The target was a protein from Actinomycetes annotated as polyketide cyclase / dehydrase and lipid transport.

Target sequence: MTWWIAHAERALSQDVPAPPERVRDFYVDLDNLKLVHPLIVAVQALSRTETRDGYRQSYRVIDRIPMGPLNLEVRYRARLHVPVHGAVHTEADQFPRVRLRATVTFAPVAAGTRLTERIAIAAPRPLASYTTRAAVQAHAAMLAGIRSYFESS

Starting minibinder: NGLTEAEQEAKYDEWMGIARAANPSEAQLKRQLAGVREVLAFIQNYLARVLATGSTSKSARENIDLLRVMVQEAQIYEAAVLQLLKEKQ

In silico complex, binder last:
Amino acid sequence: MTWWIAHAERALSQDVPAPPERVRDFYVDLDNLKLVHPLIVAVQALSRTETRDGYRQSYRVIDRIPMGPLNLEVRYRARLHVPVHGAVHTEADQFPRVRLRATVTFAPVAAGTRLTERIAIAAPRPLASYTTRAAVQAHAAMLAGIRSYFESS
Amino acid sequence: NGLTEAEQEAKYDEWMGIARAANPSEAQLKRQLAGVREVLAFIQNYLARVLATGSTSKSARENIDLLRVMVQEAQIYEAAVLQLLKEKQ
């Protein structure tokens, strides 16, 4: 039991002008997300494990977070659980004891795809407000970047 | 500039309430203490690095203020865990 860990949930959406499977294929490859994620500076694909109904892919990721006159480099592991169809699940574990989990859906709409991330954030209480705000800002920018990528394609 | 005395007391009381409701064992409290100290060391190290730049920019000042609040909060949680450990003795 880790009662000093605070939990928050947020939902973010963007309408992307591309078919759901194209948006999903873009999303599940972190080399693509690096192009649009405001903080990611390096992605290294690690292991891939086939499952009964899809696959799991892990990555080592480096973010660069601007903080005044410095950039904080944060190294973490991200894991994607990618079923053959439908929602994708993500996890990212960062020192110290910060965890992000998301369920990502790709719903068809008239203009393309409504891409939605439902993000659960767990962080030590002293870090929780900052971590939640930073995660929401970065992921909102990433989703907008995905939209822009497909608008210019 | 950090938390006021009233804000610090309120956070301590809130944390003590949460922790007491969880009714943690001595072993859980020891793990919690190690975790809080790890977080505190992380925040203090980053604050020290920002201060060492000597920057007086608005962005630097804002980040320093934020980090000081985080340090204060972590210190409050540490104090609460230490008090709960004393009560287990």

All structures and effects on binding were computed rather than measured, with each effect judged from a model's assessment of the predicted interface.

## G35T and V50M

The first variant changed two residues in binder helix 2: G35, which grazed the target's W4, and V50, which grazed its P69 and L70. Predicted affinity was essentially unchanged, and the starting design remained the current lead. T35 now lay against target W4 and R97, and M50 against target M67, P69 and L70, but the added contact brought no net benefit.

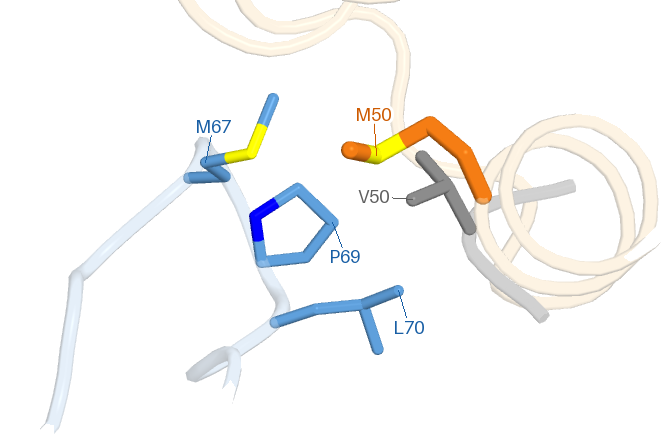
V50M beside target M67, P69 and L70, with the old side chain gray, the new one orange and target residues blue. These views use one predicted model apiece and draw its polar contacts as dashes; some don't hold up in repeat predictions, and the text doesn't count them.

## I18E and E73M

In the binder, I18 of helix 1 lightly touched target W3, and E73 of helix 3 rested on target P126. Mutating both was predicted to impair binding, and the pair was dropped. The variant could not be placed reliably on the target, so no contacts explained the decline, and neither mutation could be singled out.

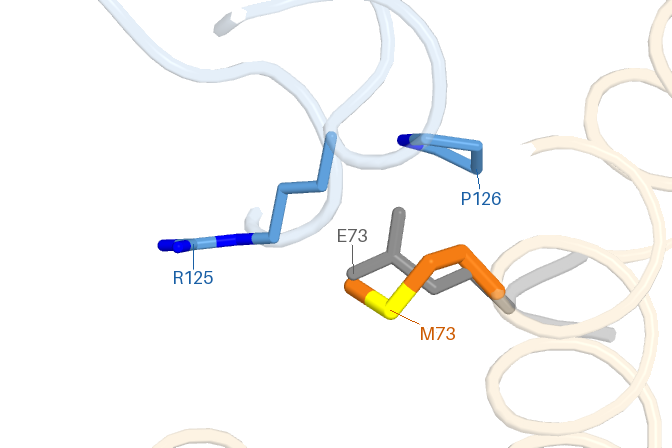
E73M with target R125 and P126.

## Y77D

Y77, in binder helix 3, lay against target R125 and P126. With aspartate in its place, the variant came out far ahead in the prediction and became the current lead. D77 formed a salt bridge with target R125 and contacted target W3 and W4, while binder E73 gained a backbone hydrogen bond to R125. Charge pairing may have helped, as may the removal of a bulky ring that kept the helix from settling.

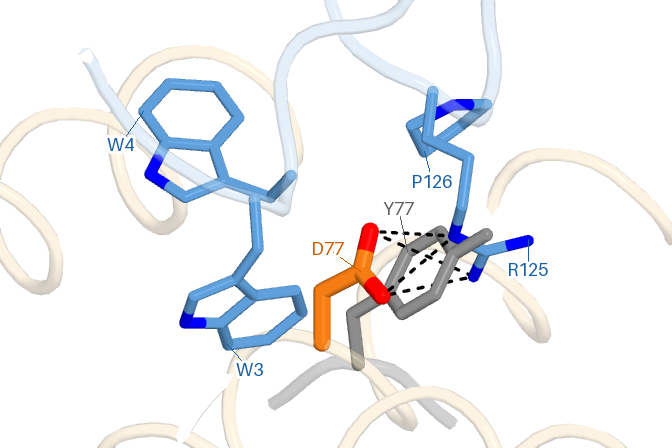
Y77D among target W3, W4, R125 and P126.

## M70L

Leucine replaced binder M70, a helix 3 residue that contacted target P126, L127 and Y130 in the current lead. Predicted affinity was far lower, so methionine was kept. No dependable binding geometry emerged. Both residues are hydrophobic, which suggested a problem of shape: flexible, unbranched methionine may fit against this target helix in a way that branched leucine cannot.

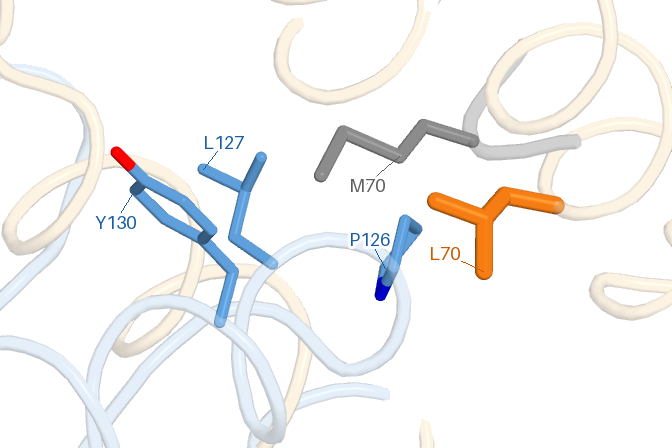
M70L with target P126, L127 and Y130, the variant superimposed on the earlier design's pose.

## Y46I

Y46 in binder helix 2 touched target M67, L70 and L72 and hydrogen-bonded to the backbone of M67. Isoleucine here was predicted to strengthen binding and was carried forward. I46 retained only the contact with L72, and binder T53 lost its contact with target L70. A compact aliphatic residue may sit more easily against these target strands, although the contacts alone did not explain the gain.

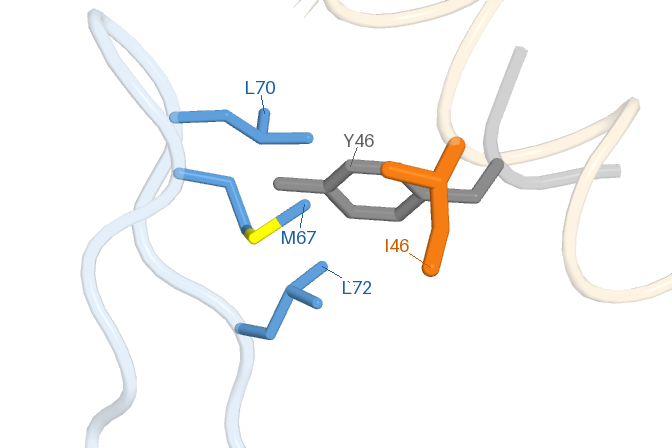
Y46I beside target M67, L70 and L72.

## W15F and V50W

This variant shrank binder W15, which lay in helix 1 against target W4, I5, R97 and P124, and enlarged binder V50, which met target P69 and L70. It ranked far lower than the current lead and was discarded. F15 contacted target D93 and made a backbone hydrogen bond to R97. W50 spread over target M67 through L70, while binder S55 and A60 lost target P69, and binder N63 lost target M67. The large indole may have displaced these neighbours, but its effect could not be separated from that of W15F.

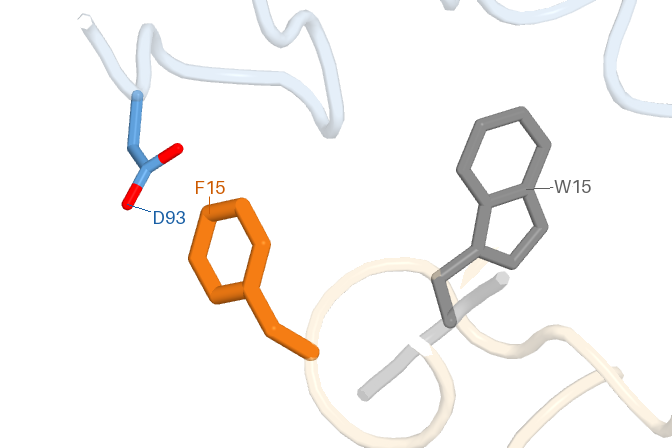
W15F near target D93, with the old binder superimposed on the new pose.

## A60V and V81F

Two residues of binder helix 3 were enlarged together: A60, which sat against target P69, and V81, which touched target W3. The variant fell far behind in the prediction, and neither mutation was retained. Its placement on the target was uncertain. Crowding at either site was plausible, as was the lower helix propensity of valine compared with alanine.

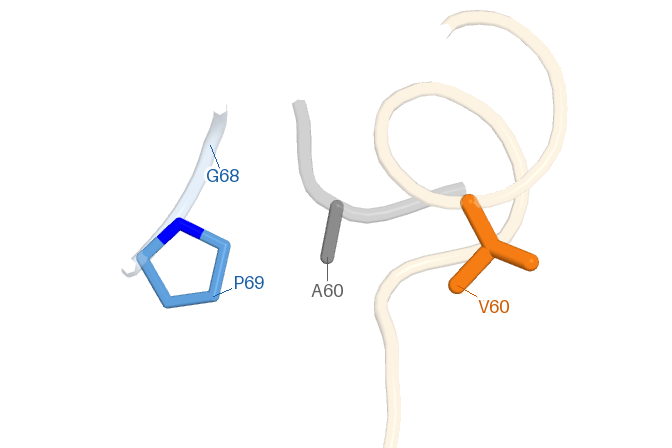
A60V beside target G68 and P69, with the variant overlaid on the earlier design's pose.

## E5Q

In the current lead, E5 of binder helix 1 formed a salt bridge with target R60 and touched target Y76 and R77. Its neutral counterpart, glutamine, left the ranking about the same and was not adopted. Q5 had no persistent contact with the target, suggesting that the modelled salt bridge contributed little.

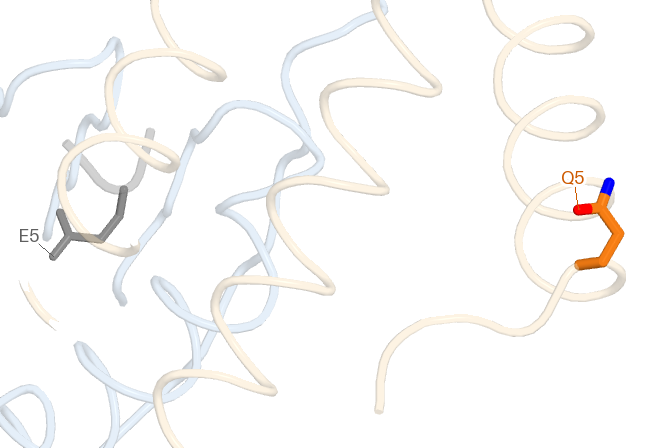
E5Q, with the old binder overlaid on the new pose and no target residue near enough to draw.

## E5V

The same glutamate, with its contacts to target R60, Y76 and R77, was next replaced by valine. Predicted binding held level, and the current lead stood. V5 likewise found no stable partner on the target. That both a polar and a hydrophobic replacement were tolerated argued for a peripheral position.

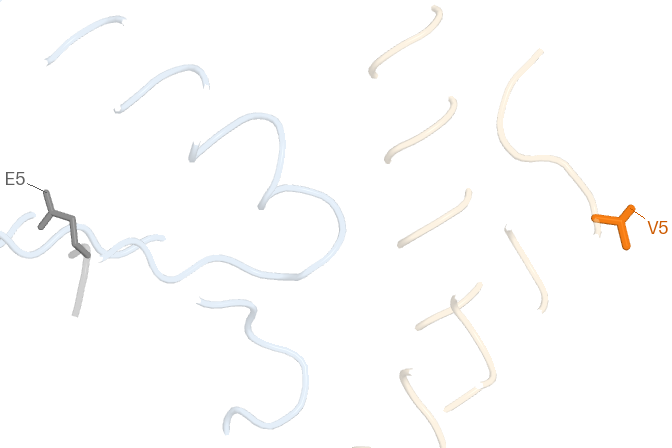
E5V, with the old binder laid onto the new pose and no target residue within drawing distance.

## Q32D

Q32 in binder helix 2 rested against target W4. The mutation to aspartate was predicted to improve binding, and this variant became the current lead. D32 kept that contact and added hydrogen bonds to target W3 and W4, while binder V39 also came against W4. The short carboxylate probably accepted hydrogen bonds in a geometry that suited this tryptophan-bearing loop.

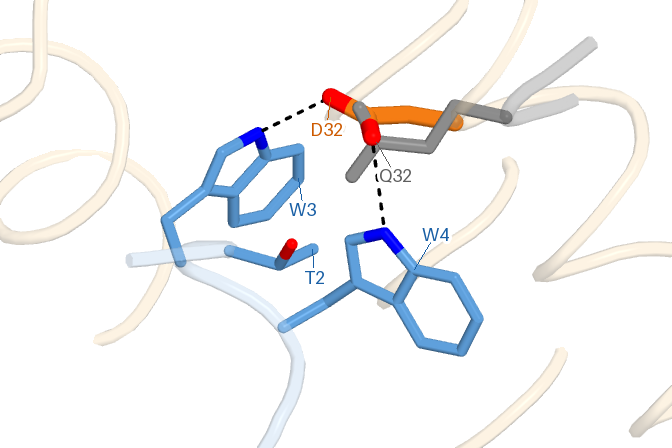
Q32D with target T2, W3 and W4.

## D32A

Alanine then replaced binder D32, removing the carboxylate from a residue hydrogen-bonded to target W3 and W4. Predicted affinity was lower, and aspartate stayed. A32 still touched W4, but the hydrogen bonds disappeared and the binder shifted, bringing its E9 near target E91 and its K11 near target R97, both like-charge pairings. Since aspartate outranked glutamine and alanine alike, its hydrogen bonds probably helped to position the binder.

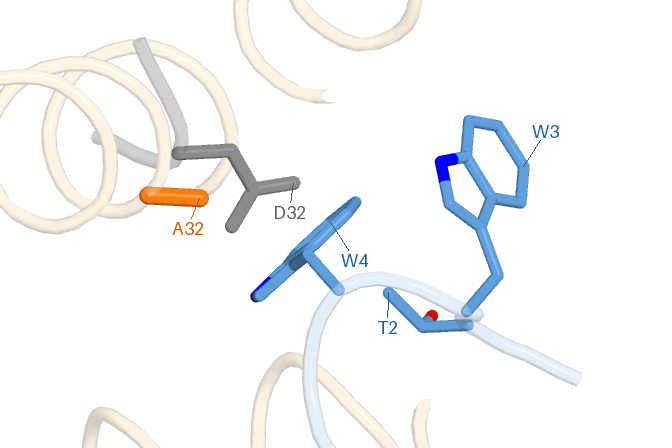
D32A with target T2, W3 and W4.

## K11Y

K11 in binder helix 1 had no consistent target contact in the current lead. A tyrosine there made no appreciable difference to the prediction and was not kept. Y11 only brushed target R125 and P126, apparently too lightly for its ring to bury useful surface.

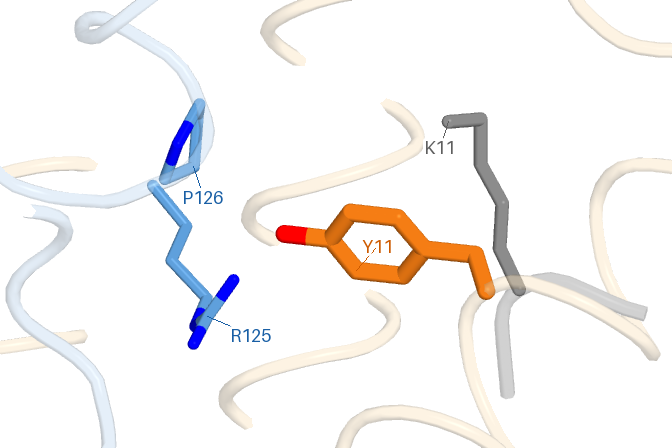
K11Y near target R125 and P126.

## N63A

Binder N63, in helix 3, contacted target M67. Trimming it to alanine gave a variant that ranked alongside the current lead, which was retained. A63 still reached M67, so the asparagine amide seemed unnecessary for contact with this nonpolar side chain.

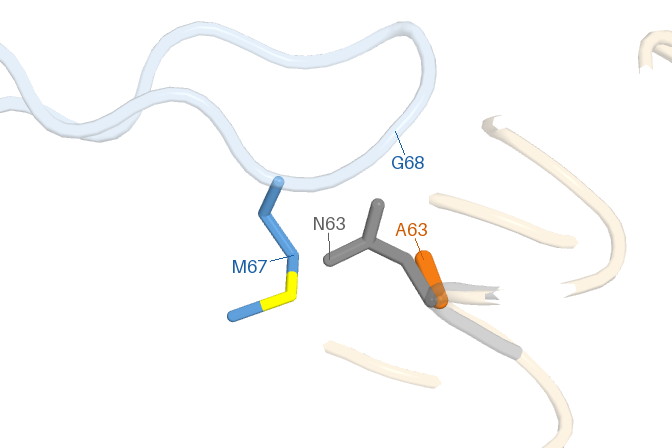
N63A beside target M67 and G68.

## E5R

This mutation reversed the charge of binder E5, which by now made no lasting target contact in the current lead. The variant came out neither ahead nor behind in the prediction, and glutamate remained. R5 did not engage the target either, in keeping with the tolerance of glutamine and valine here.

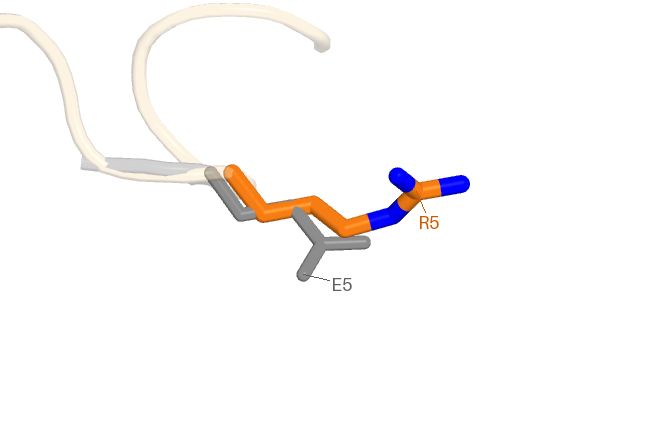
E5R, with no target residue close enough to be shown.

## F42L

F42 in binder helix 2 lay against F95 and P96 of a target loop. Leucine was predicted to weaken binding, so phenylalanine was preserved. L42 held on to P96 but no longer reached F95. The broad aromatic ring probably spanned both residues in a way that the smaller aliphatic side chain could not.

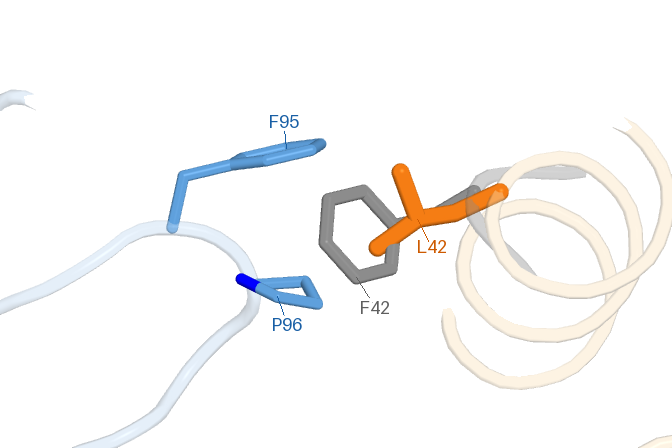
F42L against target F95 and P96.

## E38V

One helical turn away, binder E38 also touched target F95. With valine substituted, predicted affinity stayed about where it was, and the current lead was unchanged. V38 maintained the contact, which suggested that it depended on side-chain carbon atoms more than on charge.

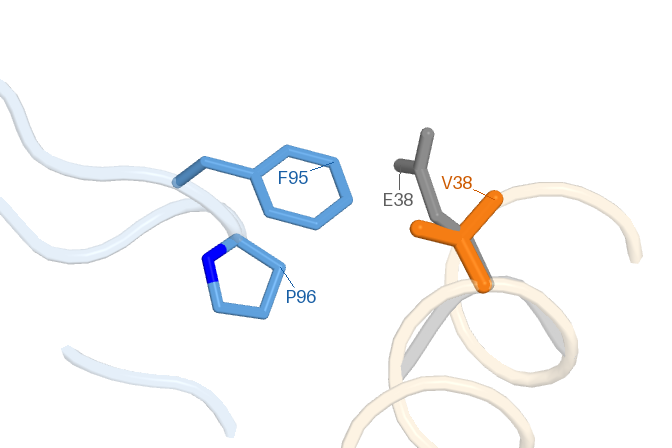
E38V beside target F95 and P96.

## I18V

Binder I18, in glancing contact with target W3, was shortened to valine. The variant ranked on a par with the current lead and was not taken forward. V18 lay more fully against W3, but exchanging such similar branched residues seemed to matter little.

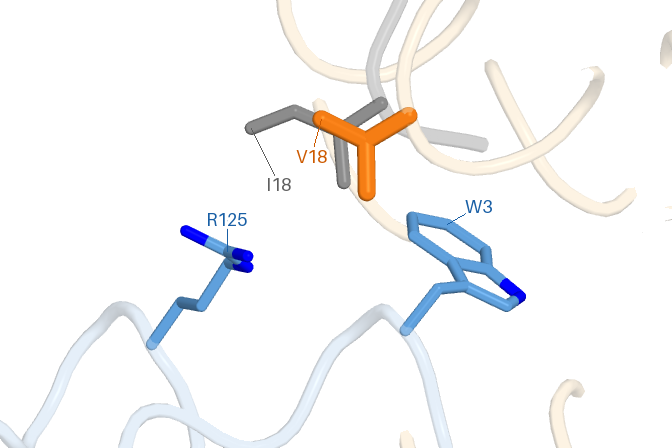
I18V with target W3 and R125.

## D77L and A80I

Two mutations made binder helix 3 more hydrophobic. In the current lead, D77 only skimmed target W3, R125 and P126, without its earlier salt bridge, and A80 had no regular target contact. The pair came out ahead in the prediction and was adopted. L77 packed against target W3, W4 and P126, and I80 against W3. Better burial of the tryptophans was the likely reason, although neither mutation was tested alone. A negative charge at position 77 thus appeared dispensable, and the earlier gain may have owed much to removing tyrosine.

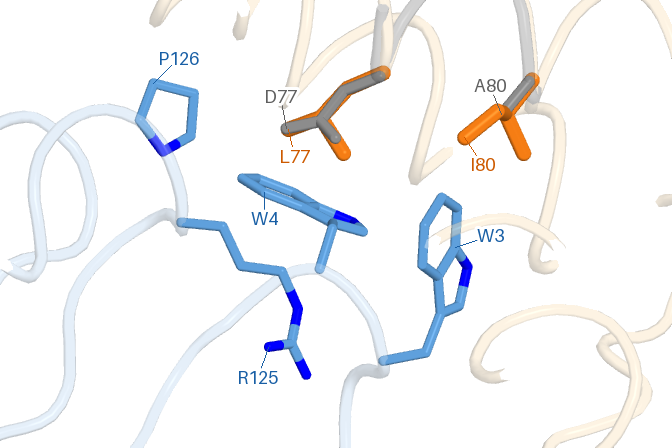
D77L and A80I among target W3, W4, R125 and P126.

## The resulting design and the target's preferences

The best design of the series carried Q32D, Y46I, Y77L (by way of aspartate) and A80I. It ranked far higher than the starting design, and its interface was predicted with confidence.

Final minibinder: NGLTEAEQEAKYDEWMGIARAANPSEAQLKRDLAGVREVLAFIQNILARVLATGSTSKSARENIDLLRVMVQEAQILEAIVLQLLKEKQ

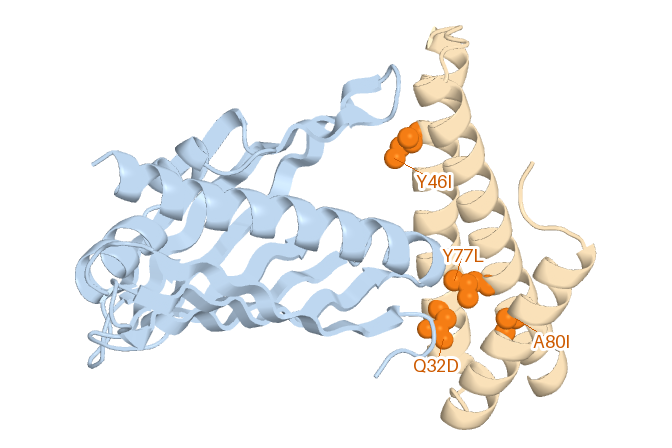
The whole final complex, with the target pale blue, the binder pale orange and side chains that differ from the start as orange spheres.

The predictions favored a largely hydrophobic binding face with a well-placed polar anchor. At the target's W3 and W4, this meant a hydrogen-bonding aspartate at binder position 32, together with leucine and isoleucine as a pair at 77 and 80. Elsewhere on the binder, they favored phenylalanine at 42 against target F95 and P96, a compact isoleucine at 46 against target L72, and a flexible methionine at 70 against the target helix bearing Y130.

They disfavored tyrosine at binder positions 46 and 77, leucine at 42 and 70, and alanine at 32. The combinations I18E with E73M, W15F with V50W, and A60V with V81F also ranked lower. The latter two each added bulk beside target P69, a reason for caution there, though neither isolated the cause. The single mutations tried at binder positions 5, 11, 18, 38 and 63 made little difference. Overall, predicted binding appeared to depend more on the fit of particular side chains than on simply adding contact.